# Reading a Nanobody Interface, Residue by Residue

Target, an antibiotic biosynthesis monooxygenase from Bacteria (possibly one domain of it): MQLVLLVEFLVRPGFAERFGELVRANARTSIEQEDGCQRFDVLVEPQESRRFILYEIYDDEAAFDLHLHSPHYHSFATAIDGQIEERSIRKLGFYAAPDKRREIDRQSS

Starting binder, a nanobody (VHH): EVQLVESGGGVVQPGGSLRLSCVASRITDGSPLMAWYRQTPGNQRDWLATITRLGYTLYADSVKGRFTVSRDNAKNTVYLQMNSLRPEDTALYYCRDMFLGYWGQGTLVTVSS

Backbone model:
């Protein structure tokens, strides 16, 4: 089963722009280099620019494990050390995941 | 709350070995990412090694080949085997749940003749 993560960060004052650069680089590299990382959205709260939410999808727990072993994750984790006021993580699985393109294909068949 | 308790520190002669343990409470499936750090007086904590839940490891160059991190997920325990110890390895050693950000309180290692 695919593993879904919702990861939330509240970064310290003055660090949001740097965090955005770091997390975007980690997200981009993860998508480009990890066959098992299927999605990595970086979201920001409209009324609190220090609060980021990451929506990540991995093929399974082994794929997530390899992500955590990667050099780009290690670089990200090191660079944000000491800069995070609040952090939370929820591990989820899909109950249902309709996809507009897939639903159109299903109806055509 | 997750609590991390390190143990196994002590006094050892140069060239000796020690095995540190870190027991985590209230983790049901083992933490996704655990690490060891050390700290000398007046300095920041230095990263030494990480280990993923499935056993992938990464080491700092300063300890590669001398230190080995391992884990037993059934016991919620992470280990640091330290070989060929040198006086400069004298430090307070911490385990950390890097995924959730928790720190242990540390265990002291002294390498002295």
């Amino acid at each position: 089963m695919q593993l879904v993560l919702l990861v939330e960060f509240l970064v310290r004052p003055g660090f949001a722009e740097r965090f955005g650069e770091l997390v975007r680089a980690n997200a981009r590299t993860s998508i480009e280099q990890e066959d098992g990382c299927q999605r990595f959205d970086v979201l920001v709260e409209p009324q609190e620019s220090r609060r980021f939410i990451l929506y990540e999808i991995y093929d399974d727990e082994a794929a997530f494990d390899l992500h955590l072993h990667s050099p780009h994750y290690h670089s990200f984790a090191t660079a944000i050390d000491g800069q995070i006021e609040e952090r939370s993580i929820r591990k989820l699985g899909f109950y249902a995941a309709p996809d507009k393109r897939r639903e159109i294909d299903r109806q055509s068949s | 709350e997750v609590q991390l308790v390190e143990s196994g520190g002590g006094v050892v002669q140069p060239g000796g070995s020690l095995r540190l343990s870190c027991v985590a409470s209230r983790i049901t499936d083992g933490s996704p990412l655990m690490a060891w750090y050390r700290q000398t007086p007046g300095n920041q904590r230095d990263w030494l090694a990480t280990i993923t839940r499935l056993g992938y490891t990464l080491y700092a160059d300063s300890v590669k080949g001398r230190f080995t991190v391992s884990r037993d997920n059934a016991k919620n325990t992470v280990y640091l085997q330290m070989n060929s110890l040198r006086p400069e390895d004298t430090a307070l050693y911490y385990c950390r749940d890097m995924f959730l950000g928790y720190w242990g309180q540390g265990t002291l290692v002294t390498v002295s003749s």

## The site and the starting contacts

Residues are numbered sequentially along each chain as shown, not by an antibody scheme. The binding effects and the structures here are computed, not measured, and could be wrong.

The nanobody sits mainly against target helices. Their exposed face offers acids (E61, D65), greasy side chains (A62, F64, L66, L68) and aromatic or polar ones (H69, Y73, H74). Beside them lie strand residues R87 and I89, and the loop residue D81.

In the starting model, CDR2 does much of the work. T52 hydrogen-bonds to D65, R53 forms a salt bridge with E61, L54 sits against A62 and D65, and Y56 covers D65, L66 and H69. From CDR1, P32 and L33 reach F64, L68 and Y73, while framework residue W47 rests on H74. From CDR3, R96 pairs with D81 and F99 lies against F64, L68 and I89.

Each round changes one or two residues in the best design so far. A change is kept only if the model favors it.

## The centre of CDR2 and its neighbours

Round 1 makes two mutations, T to Y at position 52 in CDR2 and M to W at position 98 in CDR3. T52 hydrogen-bonds to D65 and also touches L68 and H69; M98 only grazes A77 and R87. The pair is predicted to bind far worse, so the starting design stays the best so far. The model finds no reliable placement for the new binder, leaving no new contacts to interpret. Two bulky aromatic rings arrive together, so the blame cannot be divided between them.

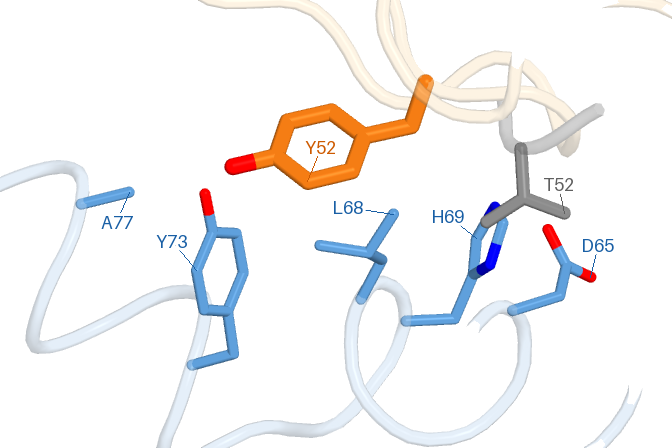
Close-up of T52Y, with the old side chain in gray, the new one in orange and target residues D65, L68, H69, Y73 and A77 in blue. Only one of the repeated predictions is pictured each time, with dashes for its possible hydrogen bonds; the text follows the consensus of the predictions, so the two can differ.

Round 2 returns to position 52 alone, with T to K. The residue being replaced is the same small, polar T52 beside D65. The modelled interface deteriorates badly, and the mutation is dropped. Again there is no dependable pose. On charge alone, K should suit the acidic D65, so charge is not the whole story; perhaps this spot has little room for a longer side chain.

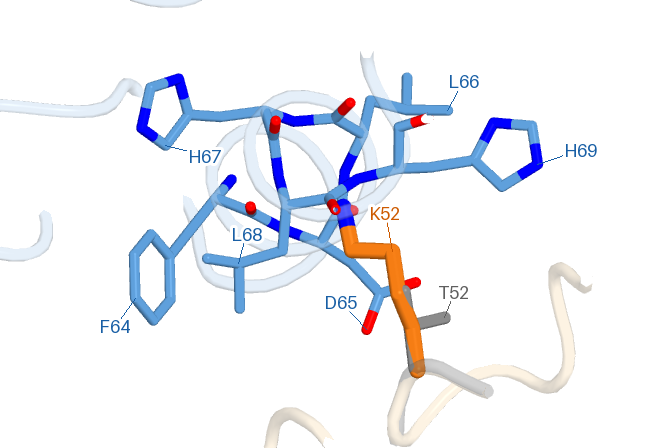
Close-up of T52K laid onto the earlier design's pose, with target residues F64, D65, L66, H67, L68 and H69.

Round 3 pairs L to Y at position 33 in CDR1 with R to K at position 53 in CDR2. L33 lies against L68 and Y73. R53 holds E61 through a salt bridge, and its backbone hydrogen-bonds to D65. This version is expected to be a weaker binder and is not carried forward. The placement is too uncertain to say which contacts survive. K keeps the positive charge of R, so charge offers no ready explanation, and the two effects remain tangled.

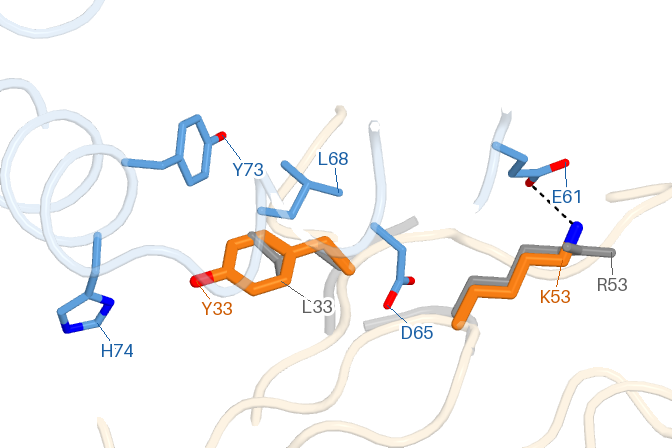
Close-up of R53K and L33Y, with target residues E61, D65, L68, Y73 and H74.

## The CDR3 tip and the charged edges

Round 4 changes F to V at position 99 in CDR3. F99 is a large aromatic residue touching F64, L68 and I89. By the model, the new version is more likely to bind, and it becomes the best design so far. Yet V99 keeps only the contact with I89, so a count of neighbours does not explain the gain. A smaller greasy side chain may simply be less crowded here.

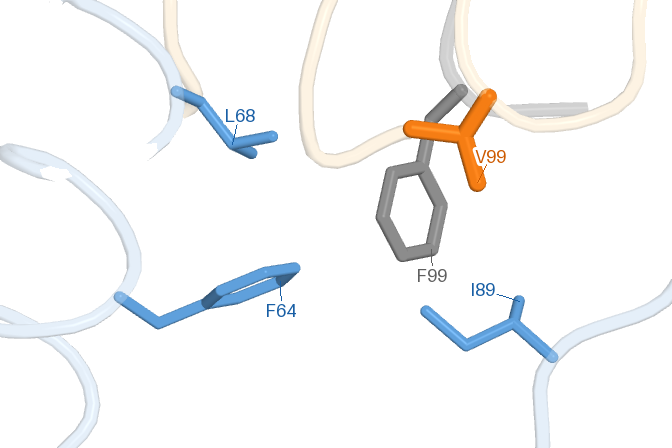
Close-up of F99V, with target residues F64, L68 and I89.

Round 5 combines R to I at position 53 with G to R at position 101 in CDR3. R53 pairs with E61 and hydrogen-bonds to D65 through its backbone, though it also sits near the like-charged K91. G101 just brushes R87. The double mutant is predicted to be a far weaker binder, and the best design so far is unchanged. No confident arrangement emerges. One mutation removes a positive charge near E61 and the other adds one near R87; either could plausibly hurt, but they are not separated.

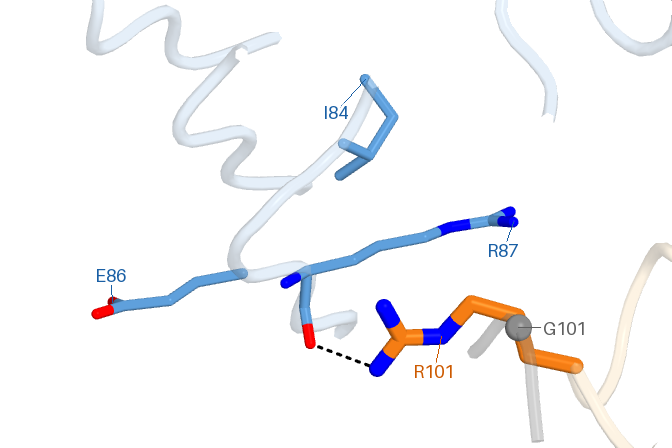
Close-up of G101R, with target residues I84, E86 and R87.

Round 6 makes Y to R at position 56 in CDR2 and R to K at position 96 in CDR3. Y56 covers D65, L66 and H69, while R96 forms a salt bridge with D81 and lies close to the like-charged R87. Together the mutations are predicted to strengthen binding, and both are kept. R56 now forms a salt bridge with D65 while still touching L66 and H69, and K96 keeps its bond to D81. Elsewhere, V99 gains contact with L68 and a backbone hydrogen bond to R87, whereas P32 loses F64 and M98 loses its own backbone bond to R87. The added charge pairing with D65 is a likely contributor, but the pair shares the credit.

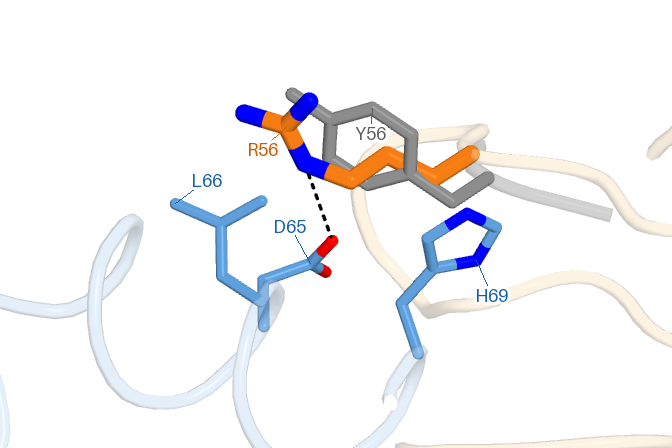
Close-up of Y56R, with target residues D65, L66 and H69.

Round 7 tests position 56 by itself, R to T. R56 has the salt bridge with D65 and its contacts with L66 and H69. The modelled interface deteriorates, so R56 stays. T56 can still hydrogen-bond to D65 and touch H69, but it loses L66 and the charge pairing, and the backbone bond from R53 to D65 disappears too. A short, neutral side chain probably offers this acidic spot too little.

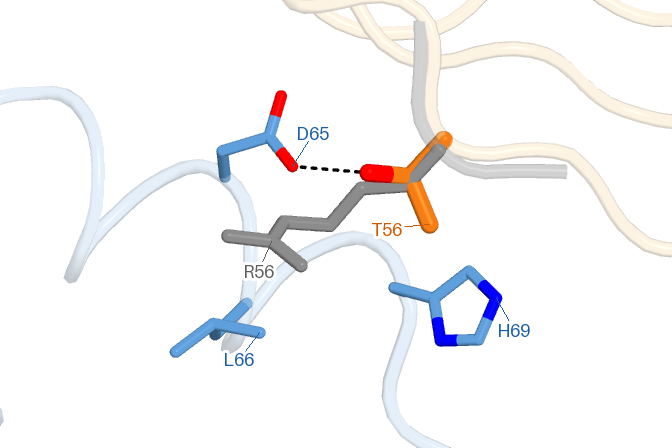
Close-up of R56T, with target residues D65, L66 and H69.

Round 8 puts F in place of V at position 99, now in the improved background. V99 lies against L68 and hydrogen-bonds to R87 through its backbone. Predicted binding becomes far worse, and V99 is retained. F99 still reaches L68, but the backbone bond to R87 is gone and the whole pose shifts. As in round 4, the model prefers the smaller side chain, which fits the idea that the larger ring is crowded.

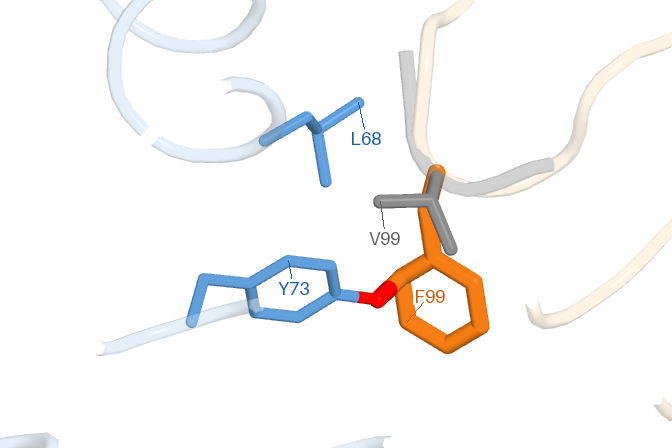
Close-up of V99F, with the old binder laid onto the new pose and target residues L68 and Y73.

## The rim of CDR2

Round 9 changes T to L at position 57 in CDR2. In the current model, T57 makes only marginal contact with H69. The predicted binding hardly moves, and the mutation is not adopted. L57 makes the same slight contact, so trading a polar side chain for a greasy one seems to matter little at this edge.

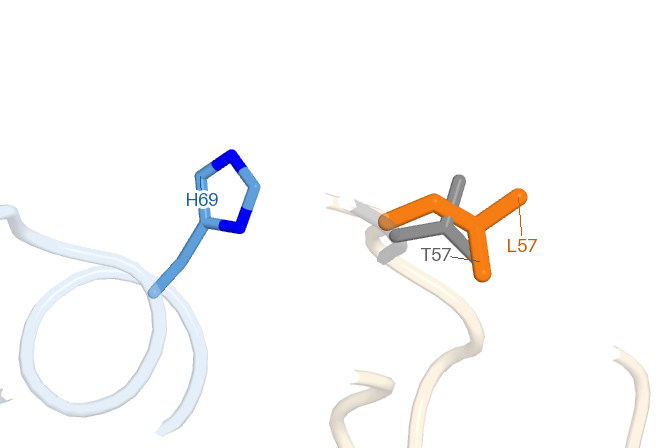
Close-up of T57L, with target residue H69.

Round 10 changes R to N at position 53. Here the backbone of R53 hydrogen-bonds to D65, and its side chain lies near the like-charged K91. The model sees no real difference, and R53 stays. N53 keeps the backbone bond, which does not rely on the side chain's charge, and P32 gains contact with L68. Easing the repulsion from K91 apparently brings no clear net benefit.

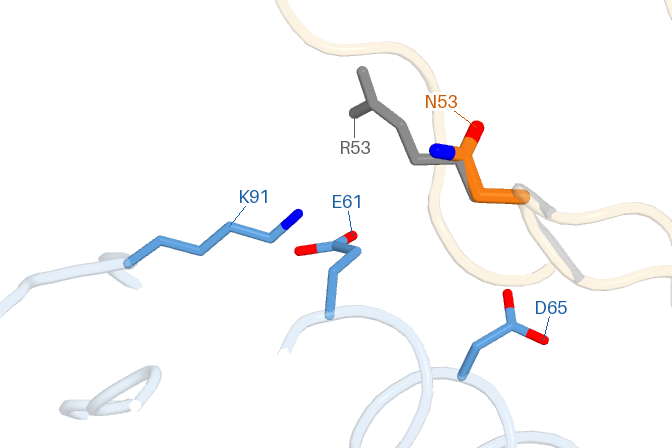
Close-up of R53N, with target residues E61, D65 and K91.

## Greasy anchors and backbone bonds

Round 11 makes L to I at position 54 in CDR2 and L to Q at position 100 in CDR3. L54 sits against A62 and D65 and bonds to D65 through its backbone; L100 makes a backbone hydrogen bond to R87. The double mutant is less likely to bind, by the model, and is set aside. I54 keeps its backbone bond but loses A62, while Q100 loses its bond and merely skims R87 and I89. These losses may explain the decline jointly, but their shares are unknown.

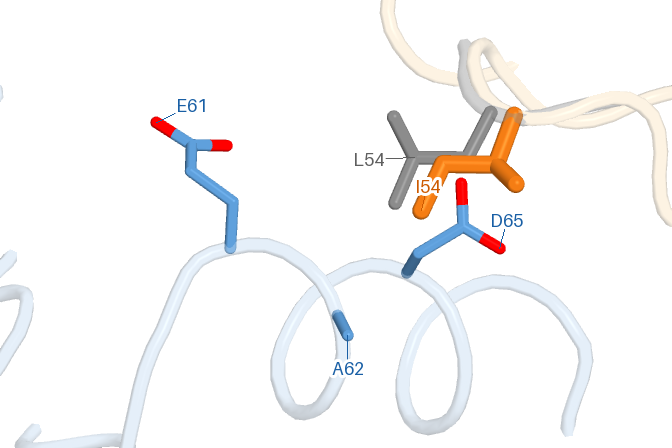
Close-up of L54I, with target residues E61, A62 and D65.

Round 12 alters two neighbours in CDR3, V to A at position 99 and L to W at position 100. V99 touches L68, and both residues make backbone hydrogen bonds to R87. The result is expected to be a far weaker binder, leaving the best design so far in place. A99 has only faint contact with Y73 and R87, W100 lies against S88, and both backbone bonds are lost. A very small residue beside a very large one probably disturbs this stretch, though neither change is tested alone.

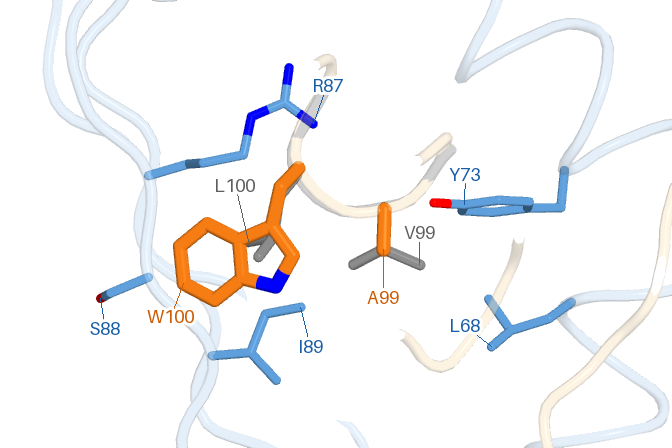
Close-up of V99A and L100W, with target residues L68, Y73, R87, S88 and I89.

## The CDR1 side

Round 13 changes D to Q at position 29 in CDR1. D29 lies at the margin of the interface, just reaching K91. Predicted binding stays about the same, and D29 remains. Q29 has the same light contact. Opposite charges might be expected to help here, but at so slight a contact the charge seems to count for little.

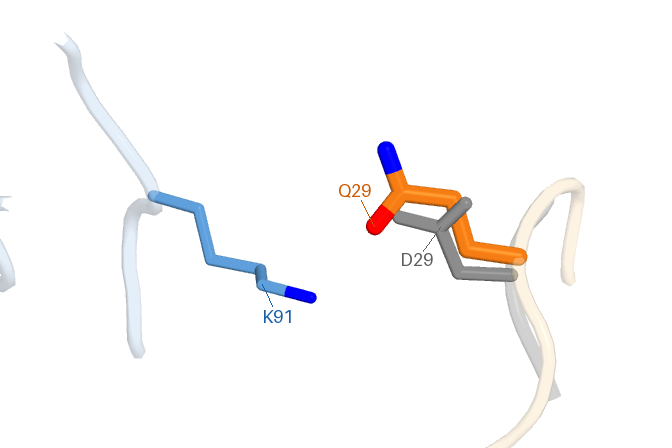
Close-up of D29Q, with target residue K91.

Round 14 joins P to V at position 32 in CDR1 with R to D at position 53 in CDR2. P32 lightly touches F64 and L68; R53 bonds to D65 through its backbone and lies near K91. The pair is predicted to weaken binding and goes no further. V32 settles more firmly on L68, but D53 loses the backbone bond and V99 loses L68. Placing a negative charge near the acids E61 and D65 is a plausible problem, although the two mutations are not tested apart.

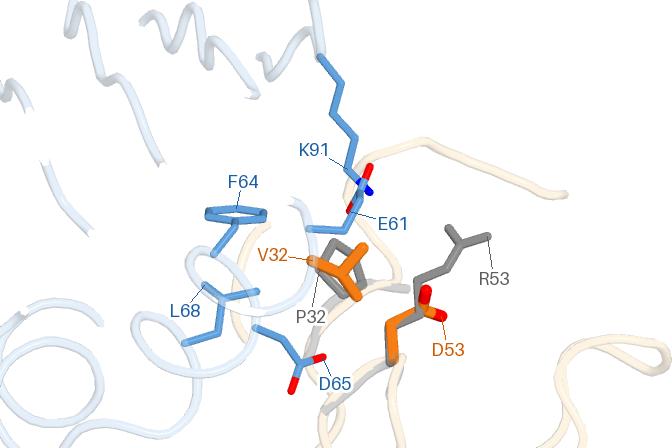
Close-up of R53D and P32V, with target residues E61, F64, D65, L68 and K91.

## The H69 and H74 end of CDR2

Round 15 changes L to R at position 58 in CDR2. L58 makes only a passing contact with H69. The modelled interface improves, and R58 joins the best design so far. Its side chain hydrogen-bonds to the backbone of H69 and rests against P71. A long, polar side chain probably makes more of this edge than a greasy one that hardly engages it.

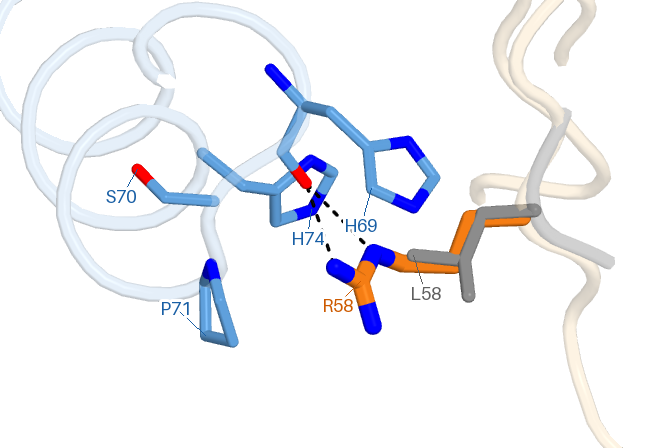
Close-up of L58R, with target residues H69, S70, P71 and H74.

Round 16 makes T to D at position 50 and R to H at position 56, both in CDR2. T50 barely meets H74, while R56 has its salt bridge with D65 and its contacts with L66 and H69. Together they are predicted to bind worse, and neither is kept. H56 still hydrogen-bonds to D65 and touches L66 and H69, but the salt bridge is gone. R58 gains a hydrogen bond and contact with H74, while M98 loses a backbone bond to Y73. Weaker charge pairing at position 56 is a likely cause, though D50 cannot be cleared.

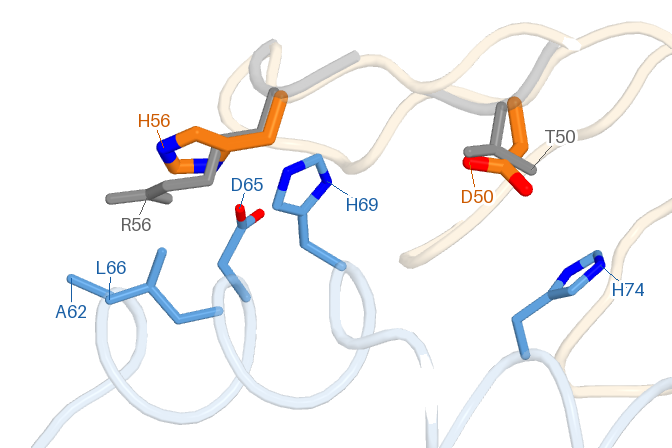
Close-up of R56H and T50D, with target residues A62, D65, L66, H69 and H74.

## The finished design

The best design overall carries F99V, Y56R, R96K and L58R, and is predicted to bind far better than the starting nanobody.

Final binder: EVQLVESGGGVVQPGGSLRLSCVASRITDGSPLMAWYRQTPGNQRDWLATITRLGRTRYADSVKGRFTVSRDNAKNTVYLQMNSLRPEDTALYYCKDMVLGYWGQGTLVTVSS

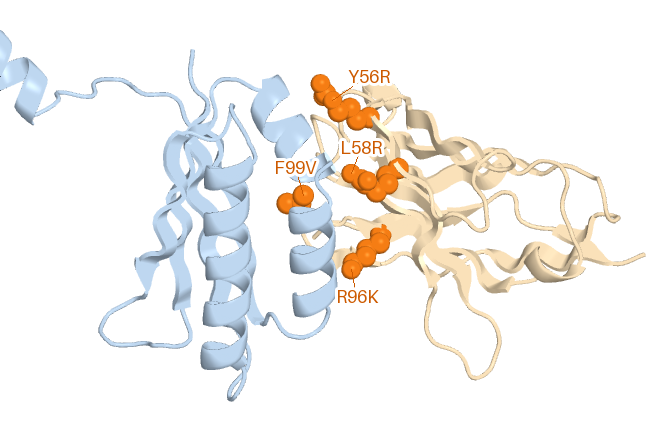
The whole final complex, with the target in pale blue, the binder in pale orange and the side chains that differ from the start as orange spheres.

## What this target wants from a binder

The predictions favor a CDR2 that answers the acids on the helical face. Position 52 should stay small and polar beside D65: K alone fares far worse, as does Y when paired with M98W. Position 56 suits a long, positive side chain that can pair with D65 and still touch L66 and H69. T is worse there, and so is H, though H was tried only alongside T50D. At position 58, R is favored over L, using the backbone of H69 and the surface of P71.

Position 53 is more forgiving, since R and N come out about equal. K, I and D all appear in weaker pairs, so their own effects stay unresolved, but a negative charge near E61 and D65 looks risky. L54 fills a greasy spot by A62, and replacing it is a doubtful move, not a proven fault.

In CDR3, position 99 favors a mid-sized greasy side chain: V beats F in both direct comparisons, while A was tried only with L100W. L100 is best left alone for now, because both pairs that change it lose its backbone bond to R87. A positive residue at position 96 can hold D81, with K present in the final design, though its separate benefit is untested. L33 and W47 supply contacts with L68, Y73 and H74 and are sensible to keep.

What to avoid, by these predictions, is bulk at positions 52 and 99 and the loss of positive charge at position 56. Marginal contacts, such as those at positions 29 and 57, offer little to gain from the swaps tried.